# A nanobody on the helical face of an Hpt domain

The starting design was a nanobody of 124 residues, modelled against a helical surface of an Hpt domain-containing protein from Alphaproteobacteria.

Target sequence: MTSESTWDESIVLDVAHLDGYTGGDTELAREVLKIFIDNAPSYLADLGDADCQSWRSSAHKLKGAARGIGAWRLARAAERAEFLGEPAANDDRRVAILKEMSARLEQLKERIQSF

Starting nanobody: QVQLVESGGSLVQPGGSLRLSCAASGRTSTILSAGWFRQAPGKEREFVAAIILLLGLTNYADSAKGRFTLSRDNTKNTVYLQMNSLKPDDTAVYYCAASKRLTNRLTEEQVDYWGQGTQVTVSS

Computed backbone of the complex, before any changes:
């Protein structure tokens, strides 16, 4: 049984959410997004390398960063990864969700390029 | 205009653990990063760890990596430093730092607000 957040996962980037953080400062928003994009692949790689005991916390970190910028689509995938709890290293669900998060990160990168 | 209040400093034995907290009040909306510095007797204040508050992205000094964990609770305007495997060399006054800069690689010059400090002593 999954109690998912109410985020609209069709939203690749919620600009209004980000504007709330940055106070409407477009240059600050661009800096925040650049830092996220530069660091997101590392969090995804760390998640892929996580043992079962560190999986949940590794997924939680990416979820938090994605939520911070209003990337609801990526955040939902990270939340689903977090809900796996402590999956064994060879659990096929790890591979599936890592592939999904990678695809959603690429969508976000494309959206940010047009920002 | 921003006040930082540290807590959690104590005397612990080598190998012990301690959790520091830093609560911010005032015009906290301008704070983009926060972290910790420390100053041991006879030494200059040095960087320990910092976090970009929105993103949760952390950076640690080499002496802290693997032993210390910096986290934040943005709803409480609070950052935490979990310190494990403490050594006598960790003995210092720990200062909470907050900055208007979007960076987790803070220098002292970039810190806009300092706490009063909390003493951590690691002694057998």

Residues are numbered sequentially along each chain, not by an antibody scheme. All structures and effects on binding described here came from computation rather than experiment.

The nanobody met the target with aliphatic side chains, mostly from CDR2. There, I52 rested on target I35, L54 on Y21 and G68, L55 on V32, I35 and F36, and L57 on N39 and Y43. CDR1 contributed L32, against target Y21 and L28, while L102 of CDR3 lay across target L28, E31, V32 and I35. Each step was compared with the parent sequence, the best design up to that point.

## CDR2 over target Y21, V32 and I35

The L55F variant was predicted to be a much weaker binder than the parent sequence. Leucine had sat against target V32, I35 and F36, whereas the variant could not be placed reliably on the target. Phenylalanine kept the hydrophobic character, which suggested a problem of size or shape.

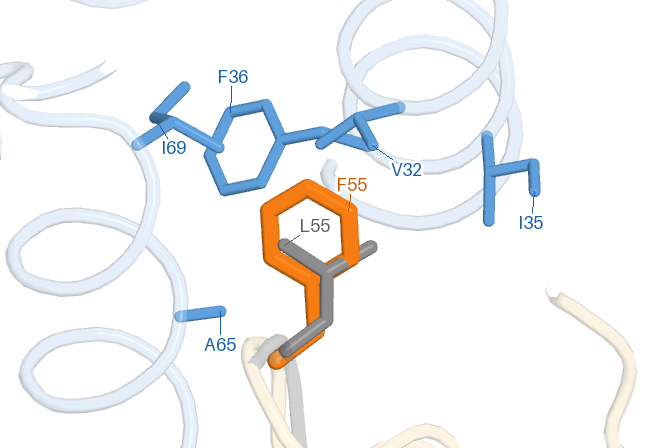
L55F laid onto the parent pose near target V32, I35, F36, A65 and I69, with the old side chain gray, the new one orange and target residues blue. In every panel, a dashed line is a polar contact in that particular model; the discussion ignores those that don't recur across predictions.

With L54I, the nanobody was expected to bind more tightly. Isoleucine retained the contacts with target Y21 and G68 and added V32, which neighboring binder L55 ceased to touch. Moving the branch closer to the backbone probably fitted the same nonpolar volume better to this patch. The edit was carried forward.

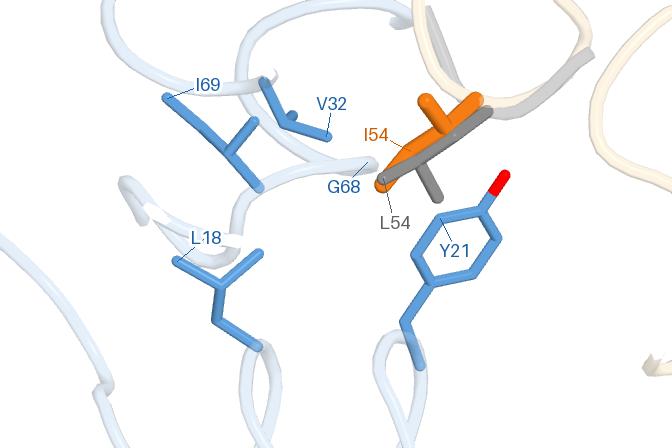
L54I with target L18, Y21, V32, G68 and I69.

The computed effect of I52M+L55Y was strongly unfavorable for binding. In the parent, binder I52 touched target I35, and L55 touched I35, F36 and A65; the variant had no dependable pose. A bulky, hydroxyl-bearing ring may have suited this nonpolar surface poorly, but its effect could not be separated from that of the flexible methionine.

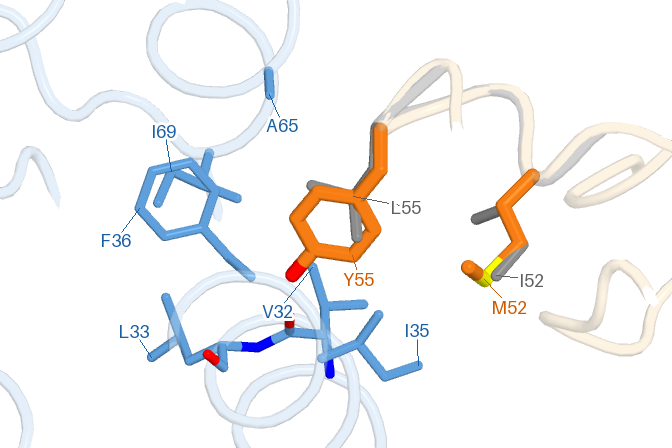
I52M+L55Y laid onto the parent pose near target V32, L33, I35, F36, A65 and I69.

## The CDR1 margin

The T30I+I31N variant was a stronger predicted binder than its parent. Binder position 30 made no persistent target contact before or after, and position 31 only grazed target Y21 in both forms. Elsewhere, binder L55 regained target V32. An indirect effect on loop conformation was possible, but the contacts neither explained the gain clearly nor showed which edit mattered. Both were kept.

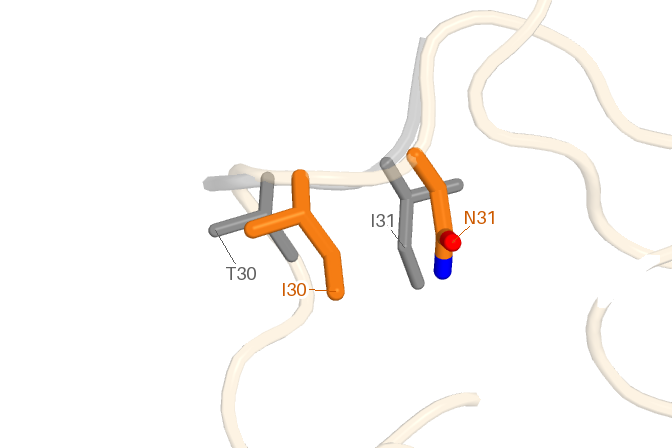
T30I+I31N, with no target residue close enough to be drawn.

## The surface from target I35 to Y43

After L55A+L57I, the nanobody was modelled as binding far more loosely. Binder L55 had covered target V32, I35 and F36, and L57 had covered N39 and Y43, but the double variant found no convincing placement. Alanine removed most of one hydrophobic side chain while isoleucine reshaped the other, and either could have contributed.

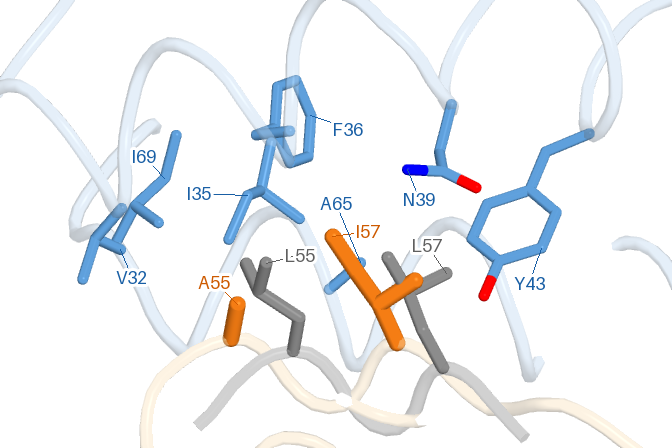
L55A+L57I with target V32, I35, F36, N39, Y43, A65 and I69.

L57F was favorable for predicted binding. Phenylalanine preserved the leucine's contacts with target N39 and Y43 and also reached I35, F36 and A65. This site evidently had room for a broad ring, which probably buried more nonpolar surface beside the target's own aromatic residues. F57 joined the parent sequence.

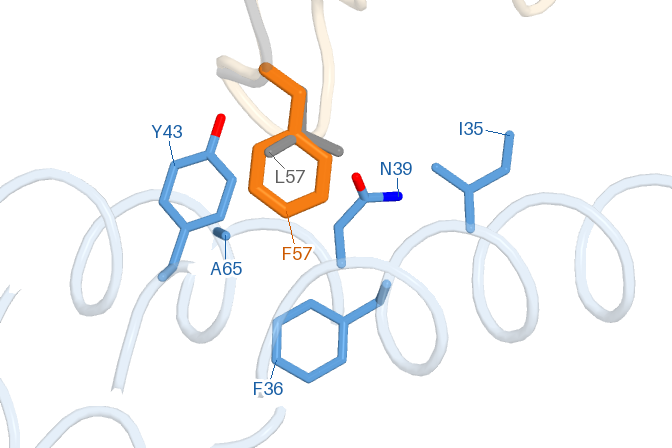
L57F with target I35, F36, N39, Y43 and A65.

The I52L variant was computed to be a far weaker binder than the parent. Both isomers lay against target I35, so the contacts did not account for the loss. The β-branched isoleucine may have helped to hold CDR2 in shape.

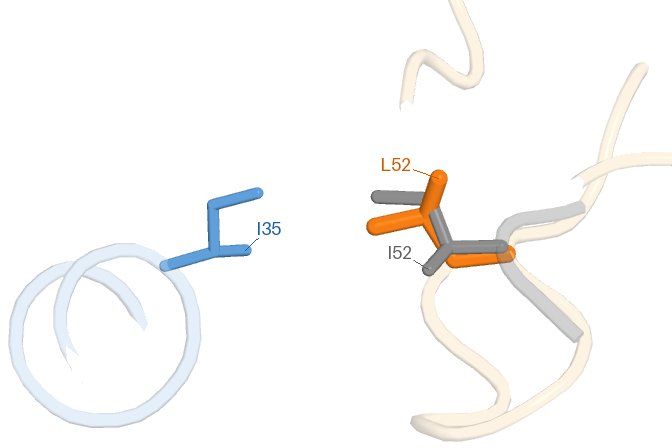
I52L with target I35.

## The patch around target V32 and its flanks

Once L55N+L102R was introduced, the nanobody was expected to bind much more loosely. Binder L55 and L102 had shared target V32 and I35, with L55 also touching F36 and L102 touching E31. No reliable pose emerged for the variant. Arginine might in principle have paired with target E31, but together the edits put an amide and a charge over nonpolar surface, where shedding water would be costly.

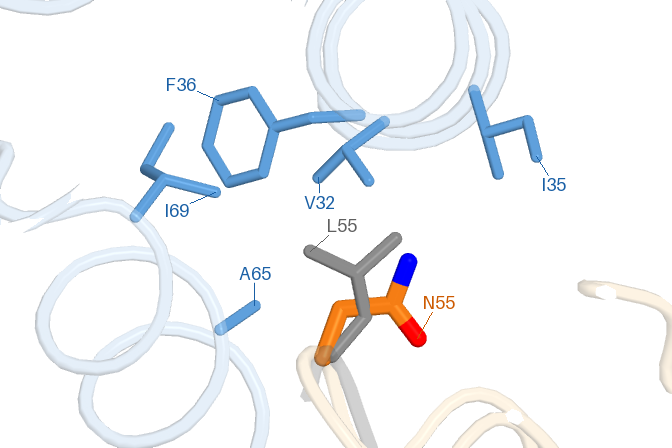
L55N laid onto the parent pose near target V32, I35, F36, A65 and I69.

I54A had a large unfavorable effect on modelled binding. Alanine still touched target Y21 and formed a backbone hydrogen bond to it, but lost the isoleucine's contacts with V32 and G68. The new bond apparently could not repay the missing packing.

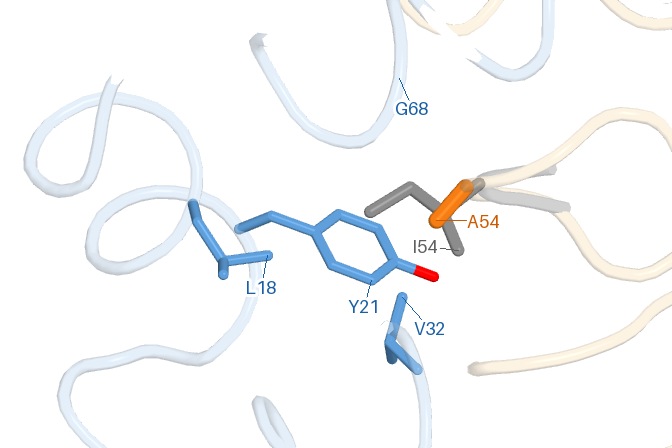
I54A with target L18, Y21, V32 and G68.

L55F, now tried alongside binder I30, N31, I54 and F57, gave a much weaker predicted binder than the parent. This time a pose was obtained, in which the ring added target A65 and I69 to the leucine's V32, I35 and F36. However, binder I52 lost target I35, and binder I54 lost target V32. The ring seemed to gain its contacts by displacing its neighbors.

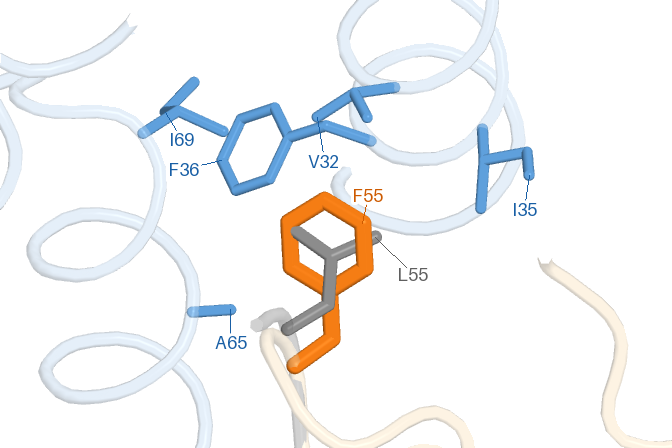
L55F with target V32, I35, F36, A65 and I69.

With F57N, the nanobody was predicted to hold the target far more loosely. The ring had spanned target I35, F36, N39, Y43 and A65, and without it the complex could not be modelled with confidence. Although N39 and Y43 could form hydrogen bonds, a small amide was probably a poor substitute for a broad nonpolar face.

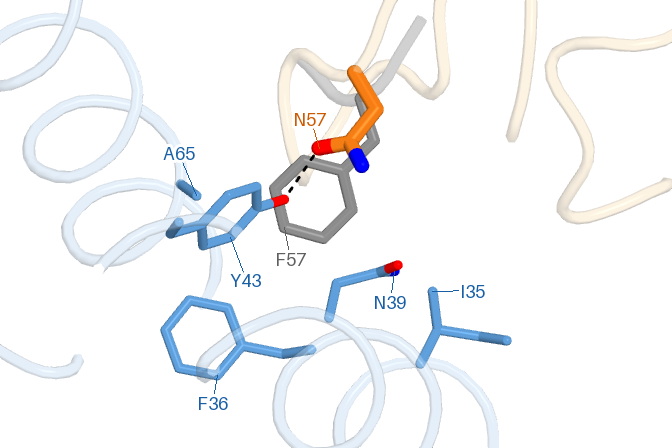
F57N with target I35, F36, N39, Y43 and A65.

The computed effect of I54G was also strongly unfavorable. Glycine made a backbone hydrogen bond to target Y21, but the packing on Y21, V32 and G68 disappeared, and binder L55 lost target F36. As with alanine, the result implied that this position needed a substantial side chain, which perhaps also braced the loop.

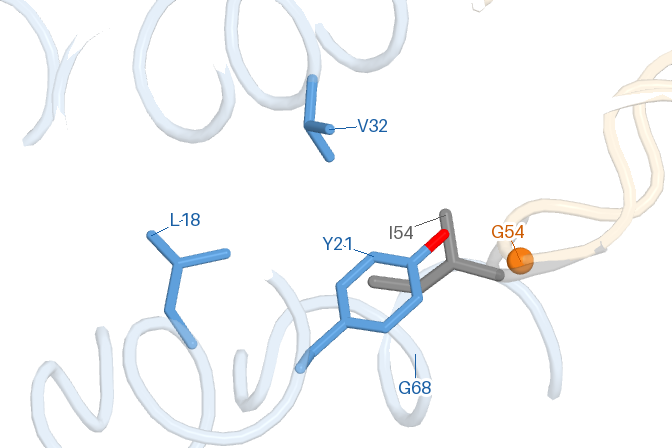
I54G with target L18, Y21, V32 and G68.

The F57Q+L102F variant was expected to be a far weaker binder than the parent. Binder F57 had covered the surface around target F36 and Y43, and L102 had lain on E31, V32 and I35; the variant's placement was uncertain. Losing the ring at 57 could have been enough, given F57N, so the step did not establish whether position 102 tolerated phenylalanine.

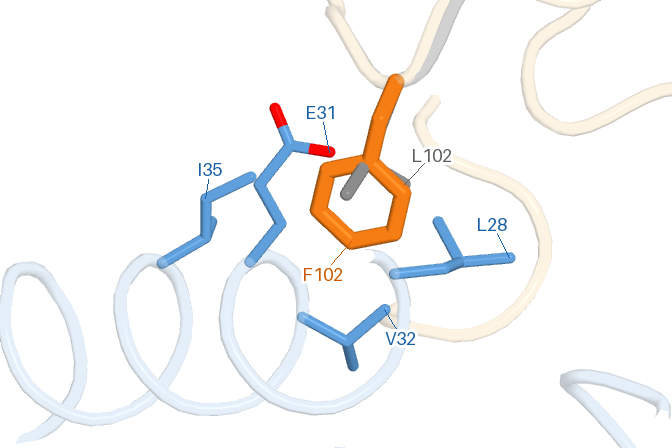
L102F laid onto the parent pose near target L28, E31, V32 and I35.

Once L102N was made, modelled binding became much looser. Asparagine kept only target I35, giving up E31 and V32. Shorter and more polar than leucine, it presumably covered this stretch of helix less well.

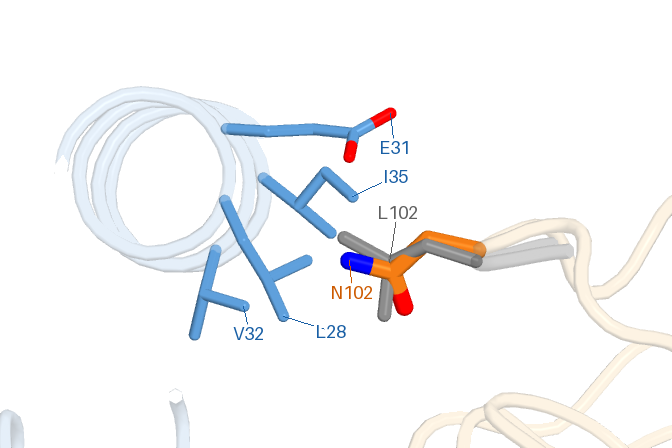
L102N with target L28, E31, V32 and I35.

N31S+L55K was highly unfavorable for predicted binding. Binder N31 had only brushed target Y21, whereas L55 had been seated on V32, I35 and F36, and the variant yielded no trustworthy pose. A lysine charge on that hydrophobic patch was the likelier cause, although neither edit was tested alone.

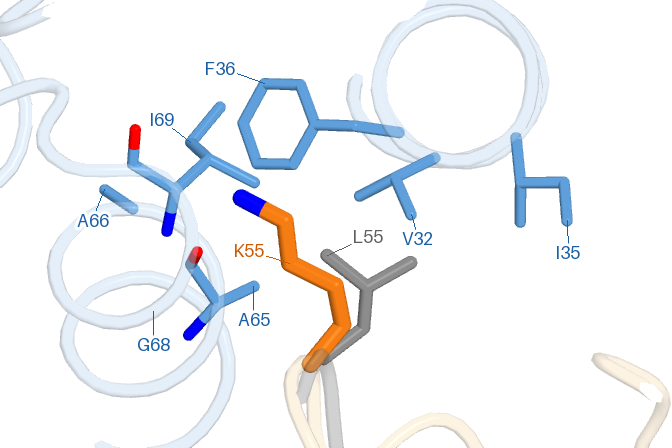
L55K laid onto the parent pose near target V32, I35, F36, A65, A66, G68 and I69.

The L55I variant was computed to be a much weaker binder than the parent. Isoleucine kept target I35 and touched A65, but lost V32 and F36. Since size and hydrophobicity were essentially unchanged, the site appeared to select for leucine's particular shape.

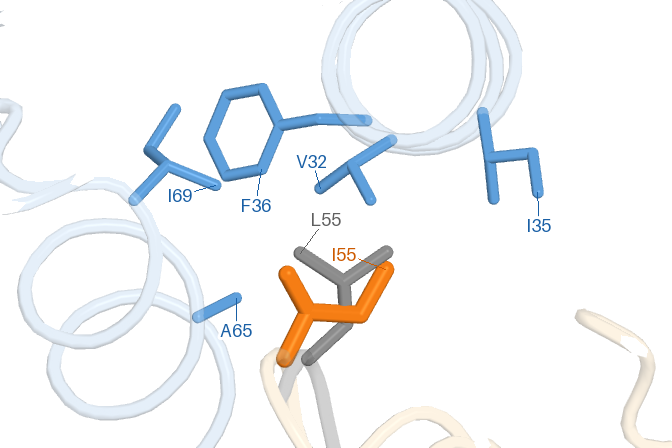
L55I with target V32, I35, F36, A65 and I69.

## The interface as a whole

The best design carried T30I+I31N+L54I+L57F. Its modelled interface was confident, and its predicted binding was far better than that of the starting nanobody.

Best design: QVQLVESGGSLVQPGGSLRLSCAASGRTSINLSAGWFRQAPGKEREFVAAIILILGFTNYADSAKGRFTLSRDNTKNTVYLQMNSLKPDDTAVYYCAASKRLTNRLTEEQVDYWGQGTQVTVSS

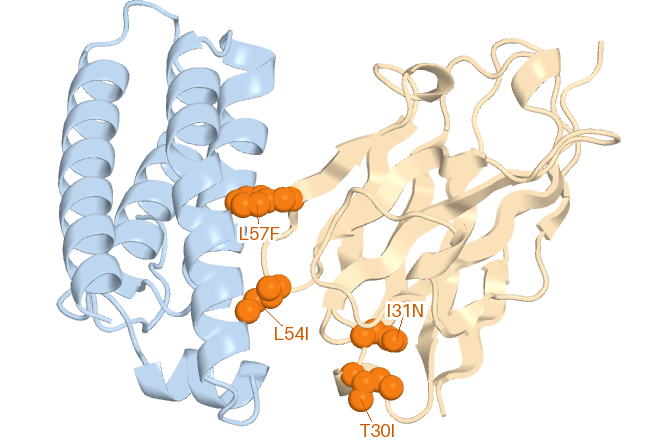
The whole final complex, with the target pale blue, the nanobody pale orange and the side chains that differ from the start as orange spheres.

The predictions favored a closely fitted hydrophobic surface centered on target V32, I35 and F36. CDR2 carried most of it, with isoleucine at 52 on target I35, isoleucine at 54 across Y21, V32 and G68, leucine at 55 on the central patch, and phenylalanine at 57 extending to N39, Y43 and A65. Binder L102 covered the flank at target E31, V32 and I35. Binder L32, never varied, stayed on target Y21 and L28, while I30 and N31 were favored as a pair for reasons that remained unclear.

The predictions argued against shortening position 54, even in exchange for a backbone hydrogen bond, and against asparagine at 57 or 102. Every variant that replaced L55 fared far worse, including those with polar or charged residues there, though these always came with a second edit. Hydrophobicity alone was not enough: an aromatic ring was favored at 57 but not at 55, and exchanging leucine and isoleucine helped predicted binding at 54 yet sharply weakened it at 52 and 55.